Engineer: The target is a bacterial RidA family protein: MLDIHNIWQAFVLSVFLVSAPGMTYTVYMTLYTISGGGRFEKAGSYCRVKRVGPFVFVAGLTSMQANGKVYAPYEIYRQSVFIFDKIEDLLAEVGCKMRHIVRTRAFVTDMRDAGGFIRCHGEVFKGIEPVLTGVQAGLTTPGMMVEIEVDAIIHGKKGKISLK

The starting design is a 77-residue minibinder: MRYDFEKKEGNVHMEMTIDVDDKGNASAYGSVTRDGYKKSFVVSDVKVETMDDVRKVAKAMEAKYNKFLKDLDEDAQ

The predicted pose of the binder on its target:
């Protein structure tokens, strides 16, 4: 036989939950767009870094320097160091750290040389372990051996995320 | 010209090479290691004229090393 008091408590909770007004929330999120300075960005409607709330996307970077020269031509490990250093600087511009990277994608000119990229990636992401996809692809300038893009989610310790 | 710097303090090892060409263009490349964590860094395309300028490049590299070590400490709690 059911307890009358428990029936009323269950009914009240059910009525409260059923009759609770539906609520619509507007979440205002941090929005950053960082230009890479490329001449085709405006015509192609793209950027280097995009942040929406905790979500950060960095377009592919190579070892091309501001002076128009490839850094460390034909040396994939050193090119990878250069690229991840640049990625770290770009992430800092939008309040993001390397530890927030959840995905890396690498485009290498010759998979037989991928070992140097893998070694650099292993050093950079020890204790972080983003997912990684690497593929072979042609790149734009002789001496370039790798292009790297990353996705990140800004989180506190233990994975807490703010949508602001 | 090539300038080599190395520093060992406890379980931390820092090293870097700074190369300066005939036109005064400098780049630095090096790494910091602690307890099986290693990360390499670069400072490139910097103009240097004096030894004080070279020391500024070295300080920029060391700042990158110290930031990495600080991040490791914060992550480890």
């Amino acid at each position: 036989m059911l307890d009358i008091h428990n029936i009323w408590q269950a009914f009240v909770l059910s009525v409260f939950l059923v009759s609770a007004p539906g609520m619509t929330y507007t979440v205002y999120m941090t929005l950053y767009t960082i230009s890479g300075g490329g001449r085709f960005e405006k015509a192609g409607s793209y950027c280097r870094v995009k942040r929406v709330g905790p979500f950060v996307f960095v377009a592919g970077l190579t070892s091309m320097q501001a002076n128009g020269k490839v850094y460390a031509p034909y040396e994939i490990y050193r090119q990878s160091v250069f690229i991840f250093d640049k990625i770290e600087d770009l992430l800092a511009e939008v309040g993001c750290k390397m530890r927030h990277i959840v995905r890396t994608r690498a485009f290498v000119t010759d998979m037989r040389d991928a070992g140097g990229f893998i070694r650099c990636h292993g050093e950079v992401f020890k204790g972080i372990e983003p997912v990684l996809t690497g593929v072979q692809a042609g790149l734009t300038t002789p001496g370039m051996m790798v292009e790297i893009e990353v996705d990140a989610i800004i989180h506190g310790k233990k994975g807490k995320i703010s949508l602001k | 010209m090539r300038y080599d710097f190395e520093k060992k303090e406890g379980n931390v090892h820092m090293e870097m090479t700074i190369d300066v060409d005939d036109k005064g263009n400098a780049s630095a490349y090096g790494s910091v290691t602690r307890d099986g964590y290693k990360k390499s860094f670069v400072v490139s395309d910097v103009k240097v004229e004096t030894m004080d300028d070279v020391r500024k490049v070295a300080k920029a590299m060391e700042a990158k090393y110290n930031k990495f070590l600080k991040d490791l400490d914060e992550d480890a709690q």

How does it sit on the target?

Analyst: Its fourth strand runs along target residues Y71, Y77, V81, F82, D85 and E88, with binder Y29 joining from the third strand. The binder's helix adds salt bridges to target D85, E88, K97 and R99. All structures and effects discussed here come from computation, with no experimental measurement.

Engineer: Binder D71, on the helix, lies near the like charge of target E88. What does D71S do?

Analyst: It is predicted to destabilize the complex severely, and the variant cannot be placed reliably on the target. Removing a repulsion would ordinarily seem helpful, so the contacts don't explain this. The starting design remains the current lead.

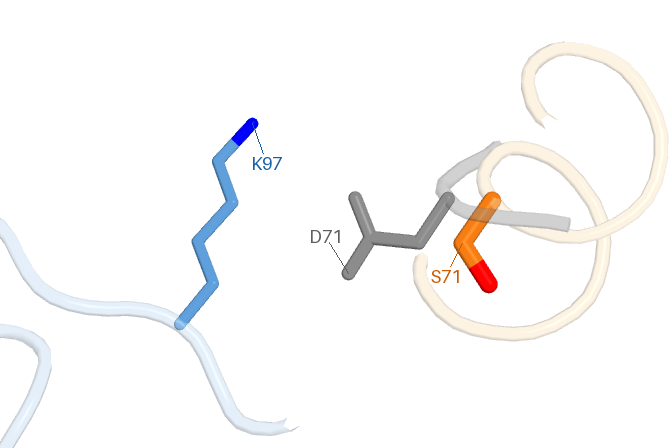
D71S is shown with target K97, with the old side chain in gray, the new one in orange and the target's residues in blue. Throughout, dashed lines are the polar contacts of just the one model drawn; only those that persist from model to model count as bonds in the text.

Engineer: On the same helix, E74 forms a salt bridge with target K97 and a backbone hydrogen bond with target K157. What about E74D?

Analyst: Predicted binding is essentially unchanged. The shorter aspartate keeps the backbone bond but loses the salt bridge, which suggests that this bridge contributes little. E74 stays.

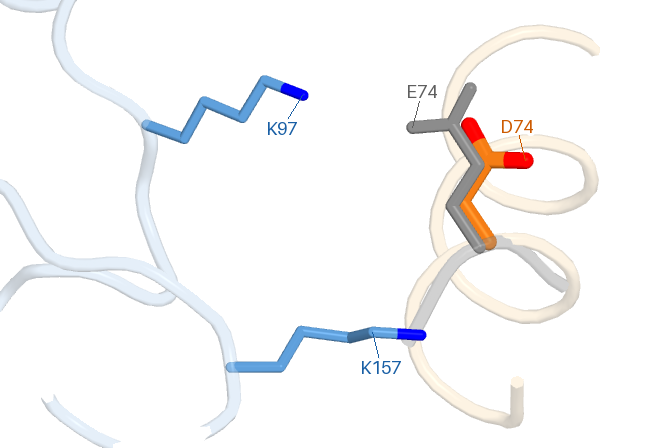
E74D is shown with target K97 and K157.

Engineer: Binder G36, in a loop, makes a backbone hydrogen bond to target K126. How does G36W fare?

Analyst: It is a poorer predicted binder and is set aside. Its position on the target is uncertain. Glycine may allow a loop shape that bulky tryptophan cannot easily adopt.

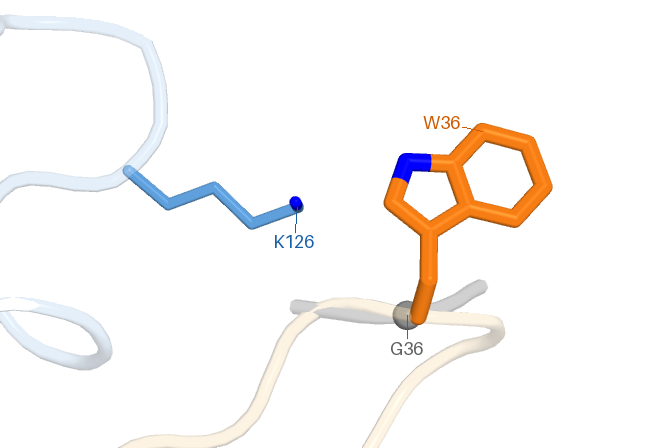
G36W is shown with target K126.

Engineer: Binder Y29 rests against target R78 and V81. What happens with Y29R?

Analyst: The modelled interaction gets much weaker, and no dependable arrangement emerges. Arginine removes the aromatic ring and would bring a positive charge near target R78, and either could be costly. The current lead keeps Y29.

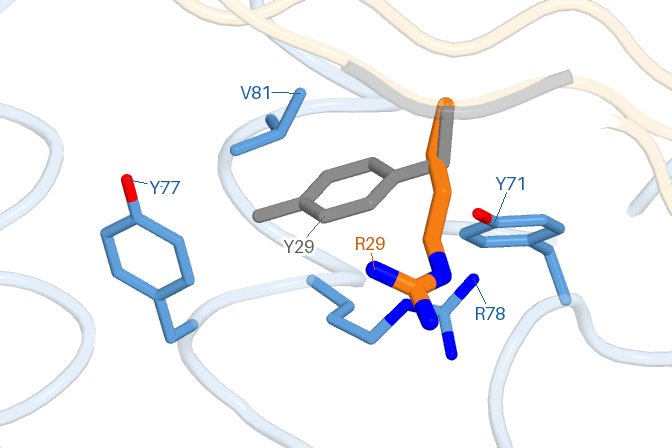
Y29R is laid onto the earlier design's pose, with target Y71, Y77, R78 and V81.

Engineer: On the binder's fourth strand, K38 lies against target E123. And with K38D?

Analyst: Predicted binding is reduced, so K38 is retained. The new contacts can't be assigned with confidence, but reversing the charge probably puts aspartate at odds with the target's glutamate.

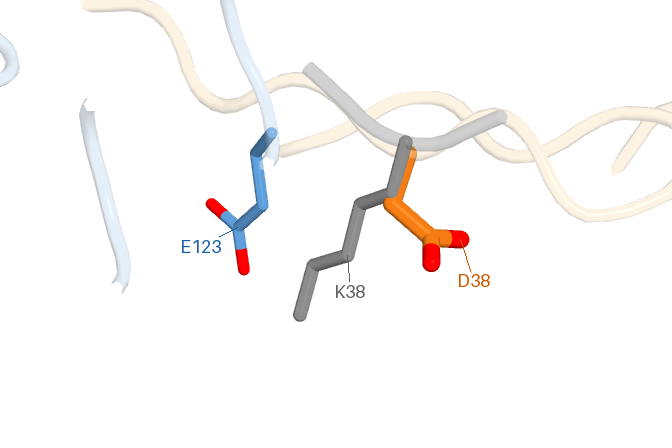
K38D is shown with target E123.

Engineer: K64, on the binder's helix, has a salt bridge to target D85. What comes of K64Y?

Analyst: This variant is a far poorer predicted binder, with no clear placement on the target. Tyrosine cannot supply the positive charge, and its ring may fit badly here. The change is dropped.

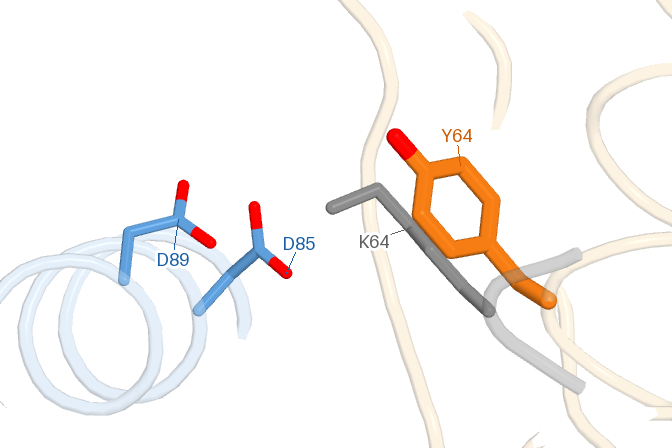
K64Y is shown with target D85 and D89.

Engineer: Back at binder Y29, against target R78 and V81, what does Y29V do?

Analyst: Predicted binding is sharply reduced, and the current lead stands. The modelled complex is too uncertain to read contacts from. Valine is hydrophobic and suits a strand, but it is probably too short to cover the surface that the ring does.

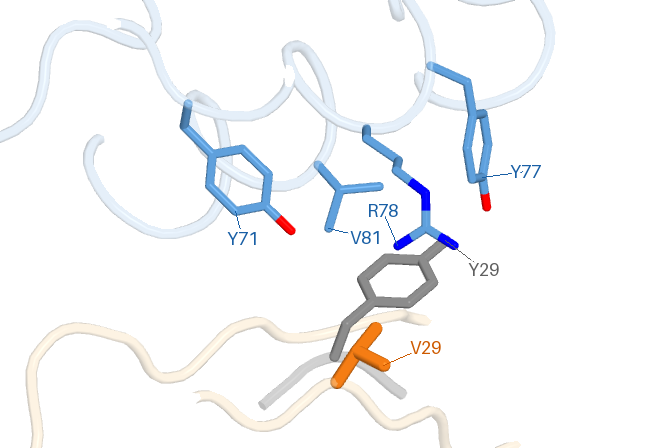
Y29V is shown with target Y71, Y77, R78 and V81.

Engineer: Binder K39, on the fourth strand, makes a salt bridge with target E88. How about K39R?

Analyst: It is predicted to stabilize the complex greatly, and this variant becomes the current lead. R39 keeps the bridge and also reaches target V124. Along the strand, binder V42 trades packing against target D85 for a backbone hydrogen bond to it, and binder S44 gains a hydrogen bond to target Q65. Arginine's longer reach and broad, flat tip may help seat the whole strand.

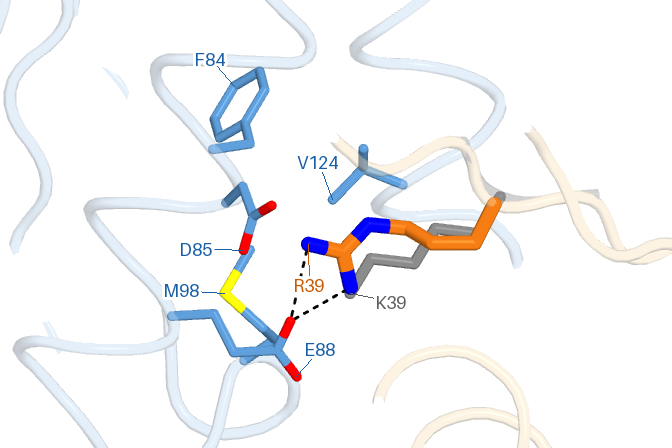
K39R is shown with target F84, D85, E88, M98 and V124.

Engineer: S27, on the binder's third strand, only grazes target Y71. What is the effect of S27Y?

Analyst: The modelled interaction gets weaker than in the current lead, so S27 stays. The tyrosine does lie against target Y71 and hydrogen bond to target Q65. However, binder S44 loses its own bond to Q65, and binder V42 loses its backbone bond to target D85. The new contacts seem to come at the expense of more useful ones.

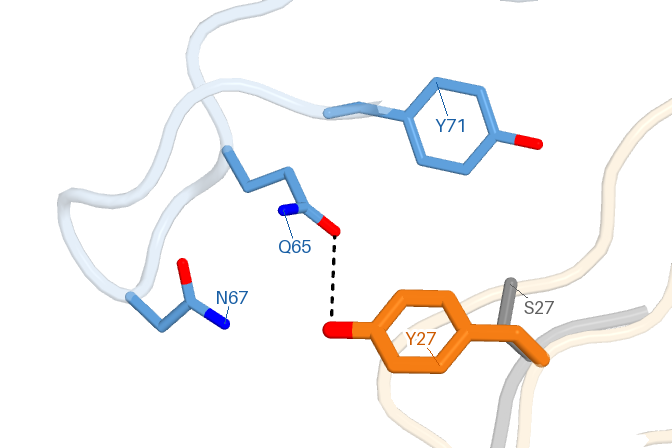
S27Y is shown with target Q65, N67 and Y71.

Engineer: What about Y29F, which takes the hydroxyl off the binder ring that meets target R78 and V81?

Analyst: Predicted binding is improved, and the change joins K39R in the current lead. F29 keeps both contacts and adds target Y77. Binder V42 now touches target V81, though binder D75 loses its packing against target R99. Taken with the arginine and valine variants, this suggests that the patch favors an aromatic ring, which settles better without the polar hydroxyl.

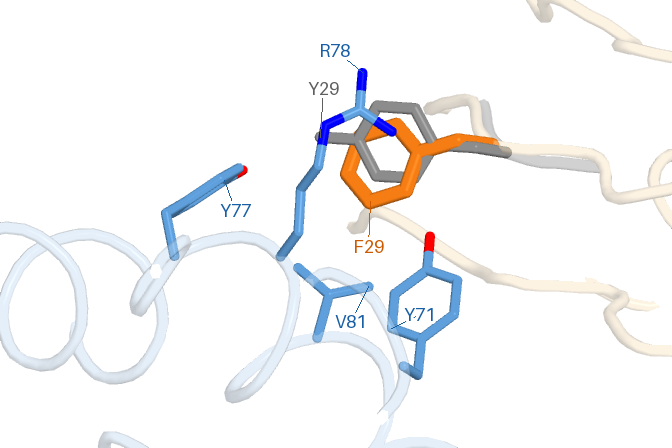
Y29F is shown with target Y71, Y77, R78 and V81.

Engineer: Binder F41, on the fourth strand, has only glancing contact with target V81, D85 and E88. What does F41H do?

Analyst: It gives a better predicted binder and is carried forward. H41 sits against target D85 and hydrogen bonds to it, while binder R39 gains a salt bridge to the same aspartate. A smaller, polar ring probably suits this acidic spot better than phenylalanine, whose ring has no hydrogen bond to offer.

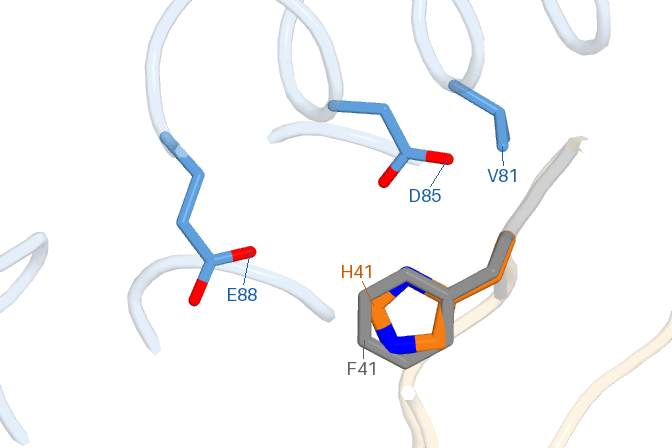
F41H is shown with target V81, D85 and E88.

Engineer: And if that histidine, bonded to target D85, is replaced in H41W?

Analyst: That change is predicted to destabilize the complex heavily, so H41 remains. Tryptophan still touches target D85, but its hydrogen bond goes to target E88. Binder R39 loses its bridge to D85, and binder F29 and S40 lose their packing and hydrogen bond, respectively, with target Y77. The larger ring likely pushes its neighbors out of position.

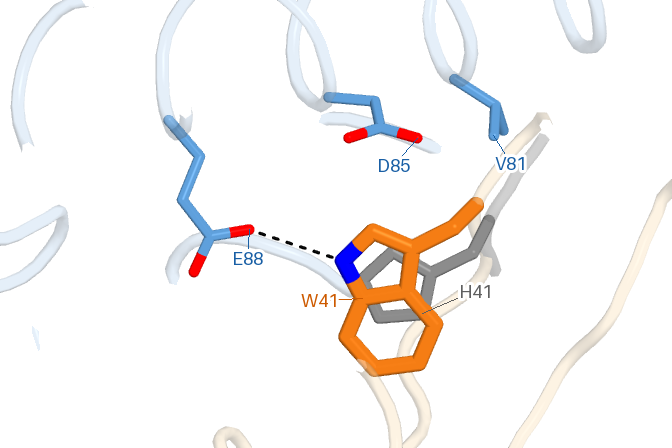
H41W is shown with target V81, D85 and E88.

Engineer: M16, on the binder's second strand, has no consistent contact with the target. How does M16Q compare?

Analyst: Predicted binding is about the same. Glutamine finds no lasting partner on the target either, which probably explains it. The change isn't kept.

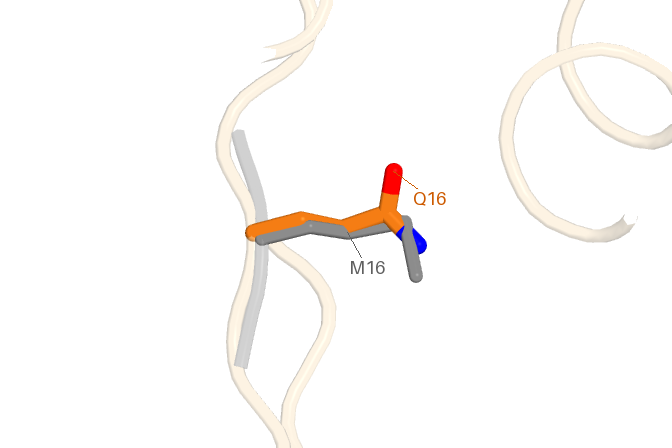
M16Q is shown with no target residue close enough to draw.

Engineer: Binder D22 sits in a loop without a regular target contact. What about D22E?

Analyst: The modelled interaction holds level, and D22 stays. Glutamate preserves the charge and likewise does not engage the target, so its extra length seems not to matter.

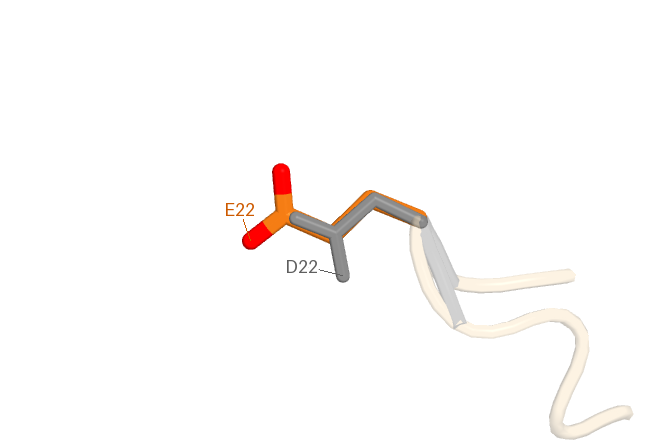
D22E is shown without target residues, as none is near enough.

Engineer: Returning to binder D71, near the negative charge of target E88, what does D71E do?

Analyst: Predicted binding is effectively unchanged, so the current lead keeps D71. The glutamate still lies near E88. Since either acid is tolerated and serine was not in the starting design, negative charge may matter here, though the contacts don't show why.

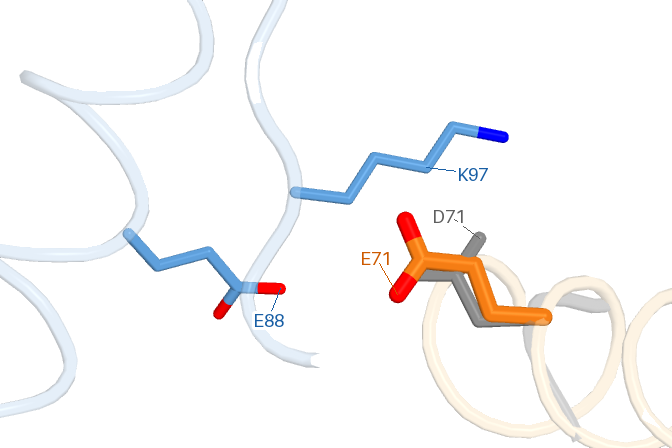
D71E is shown with target E88 and K97.

Engineer: D4, on the binder's first strand, makes no persistent contact with the target. And D4E?

Analyst: It is neither a better nor a poorer predicted binder, and it isn't adopted. E4 also stays out of steady contact, so exchanging one acid for another presumably leaves the interface alone.

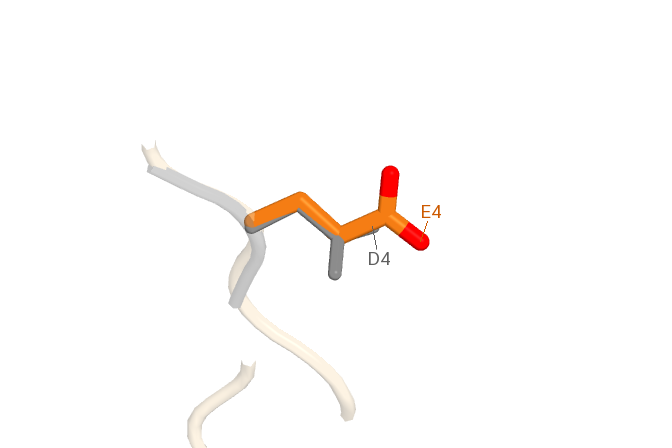
D4E is shown with no target residue within drawing range.

Engineer: Which design comes out best overall?

Analyst: The one carrying K39R, Y29F and F41H, a far better predicted binder than the start, with a confidently modelled interface: MRYDFEKKEGNVHMEMTIDVDDKGNASAFGSVTRDGYKRSHVVSDVKVETMDDVRKVAKAMEAKYNKFLKDLDEDAQ

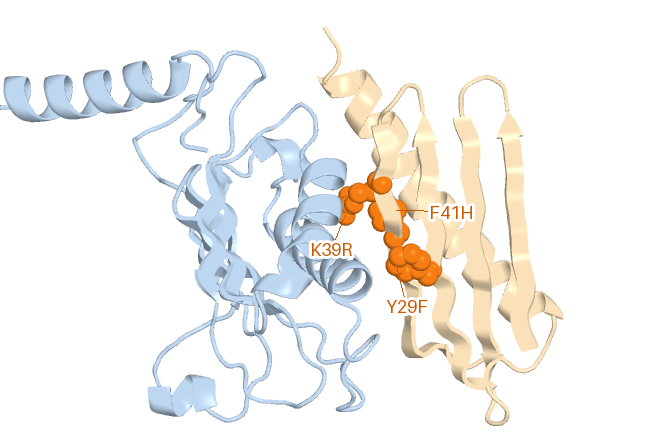
The whole final complex is shown with the target in pale blue, the binder in pale orange and the side chains changed by Y29F, K39R and F41H as orange spheres.

Engineer: So what does this target want from a binder?

Analyst: The predictions favor a strand lying along the target's helical surface, with side chains matched to two patches. For the largely hydrophobic one, they favor phenylalanine at binder position 29, against target Y77, R78 and V81. Binder S40 and V42 add to the cover on target V81, and binder S44 and D45 extend the hydrogen bonding to target loop residues Q65 and N67, although those four binder positions were not varied.

For the acidic patch, they favor positive charges and compact hydrogen bond donors: binder R39 bridging target D85 and E88, binder H41 bonded to D85, and binder K38 paired with target E123. They also favor keeping binder G36, an acid at position 71, and K64, even though its starting salt bridge is absent from the final interface.

They argue against losing the ring at binder position 29, putting an acid at 38, or adding large aromatic side chains at 27, 36, 41 or 64. As S27Y and H41W suggest, a new contact can accompany weaker predicted binding when it costs the fourth strand its existing bonds.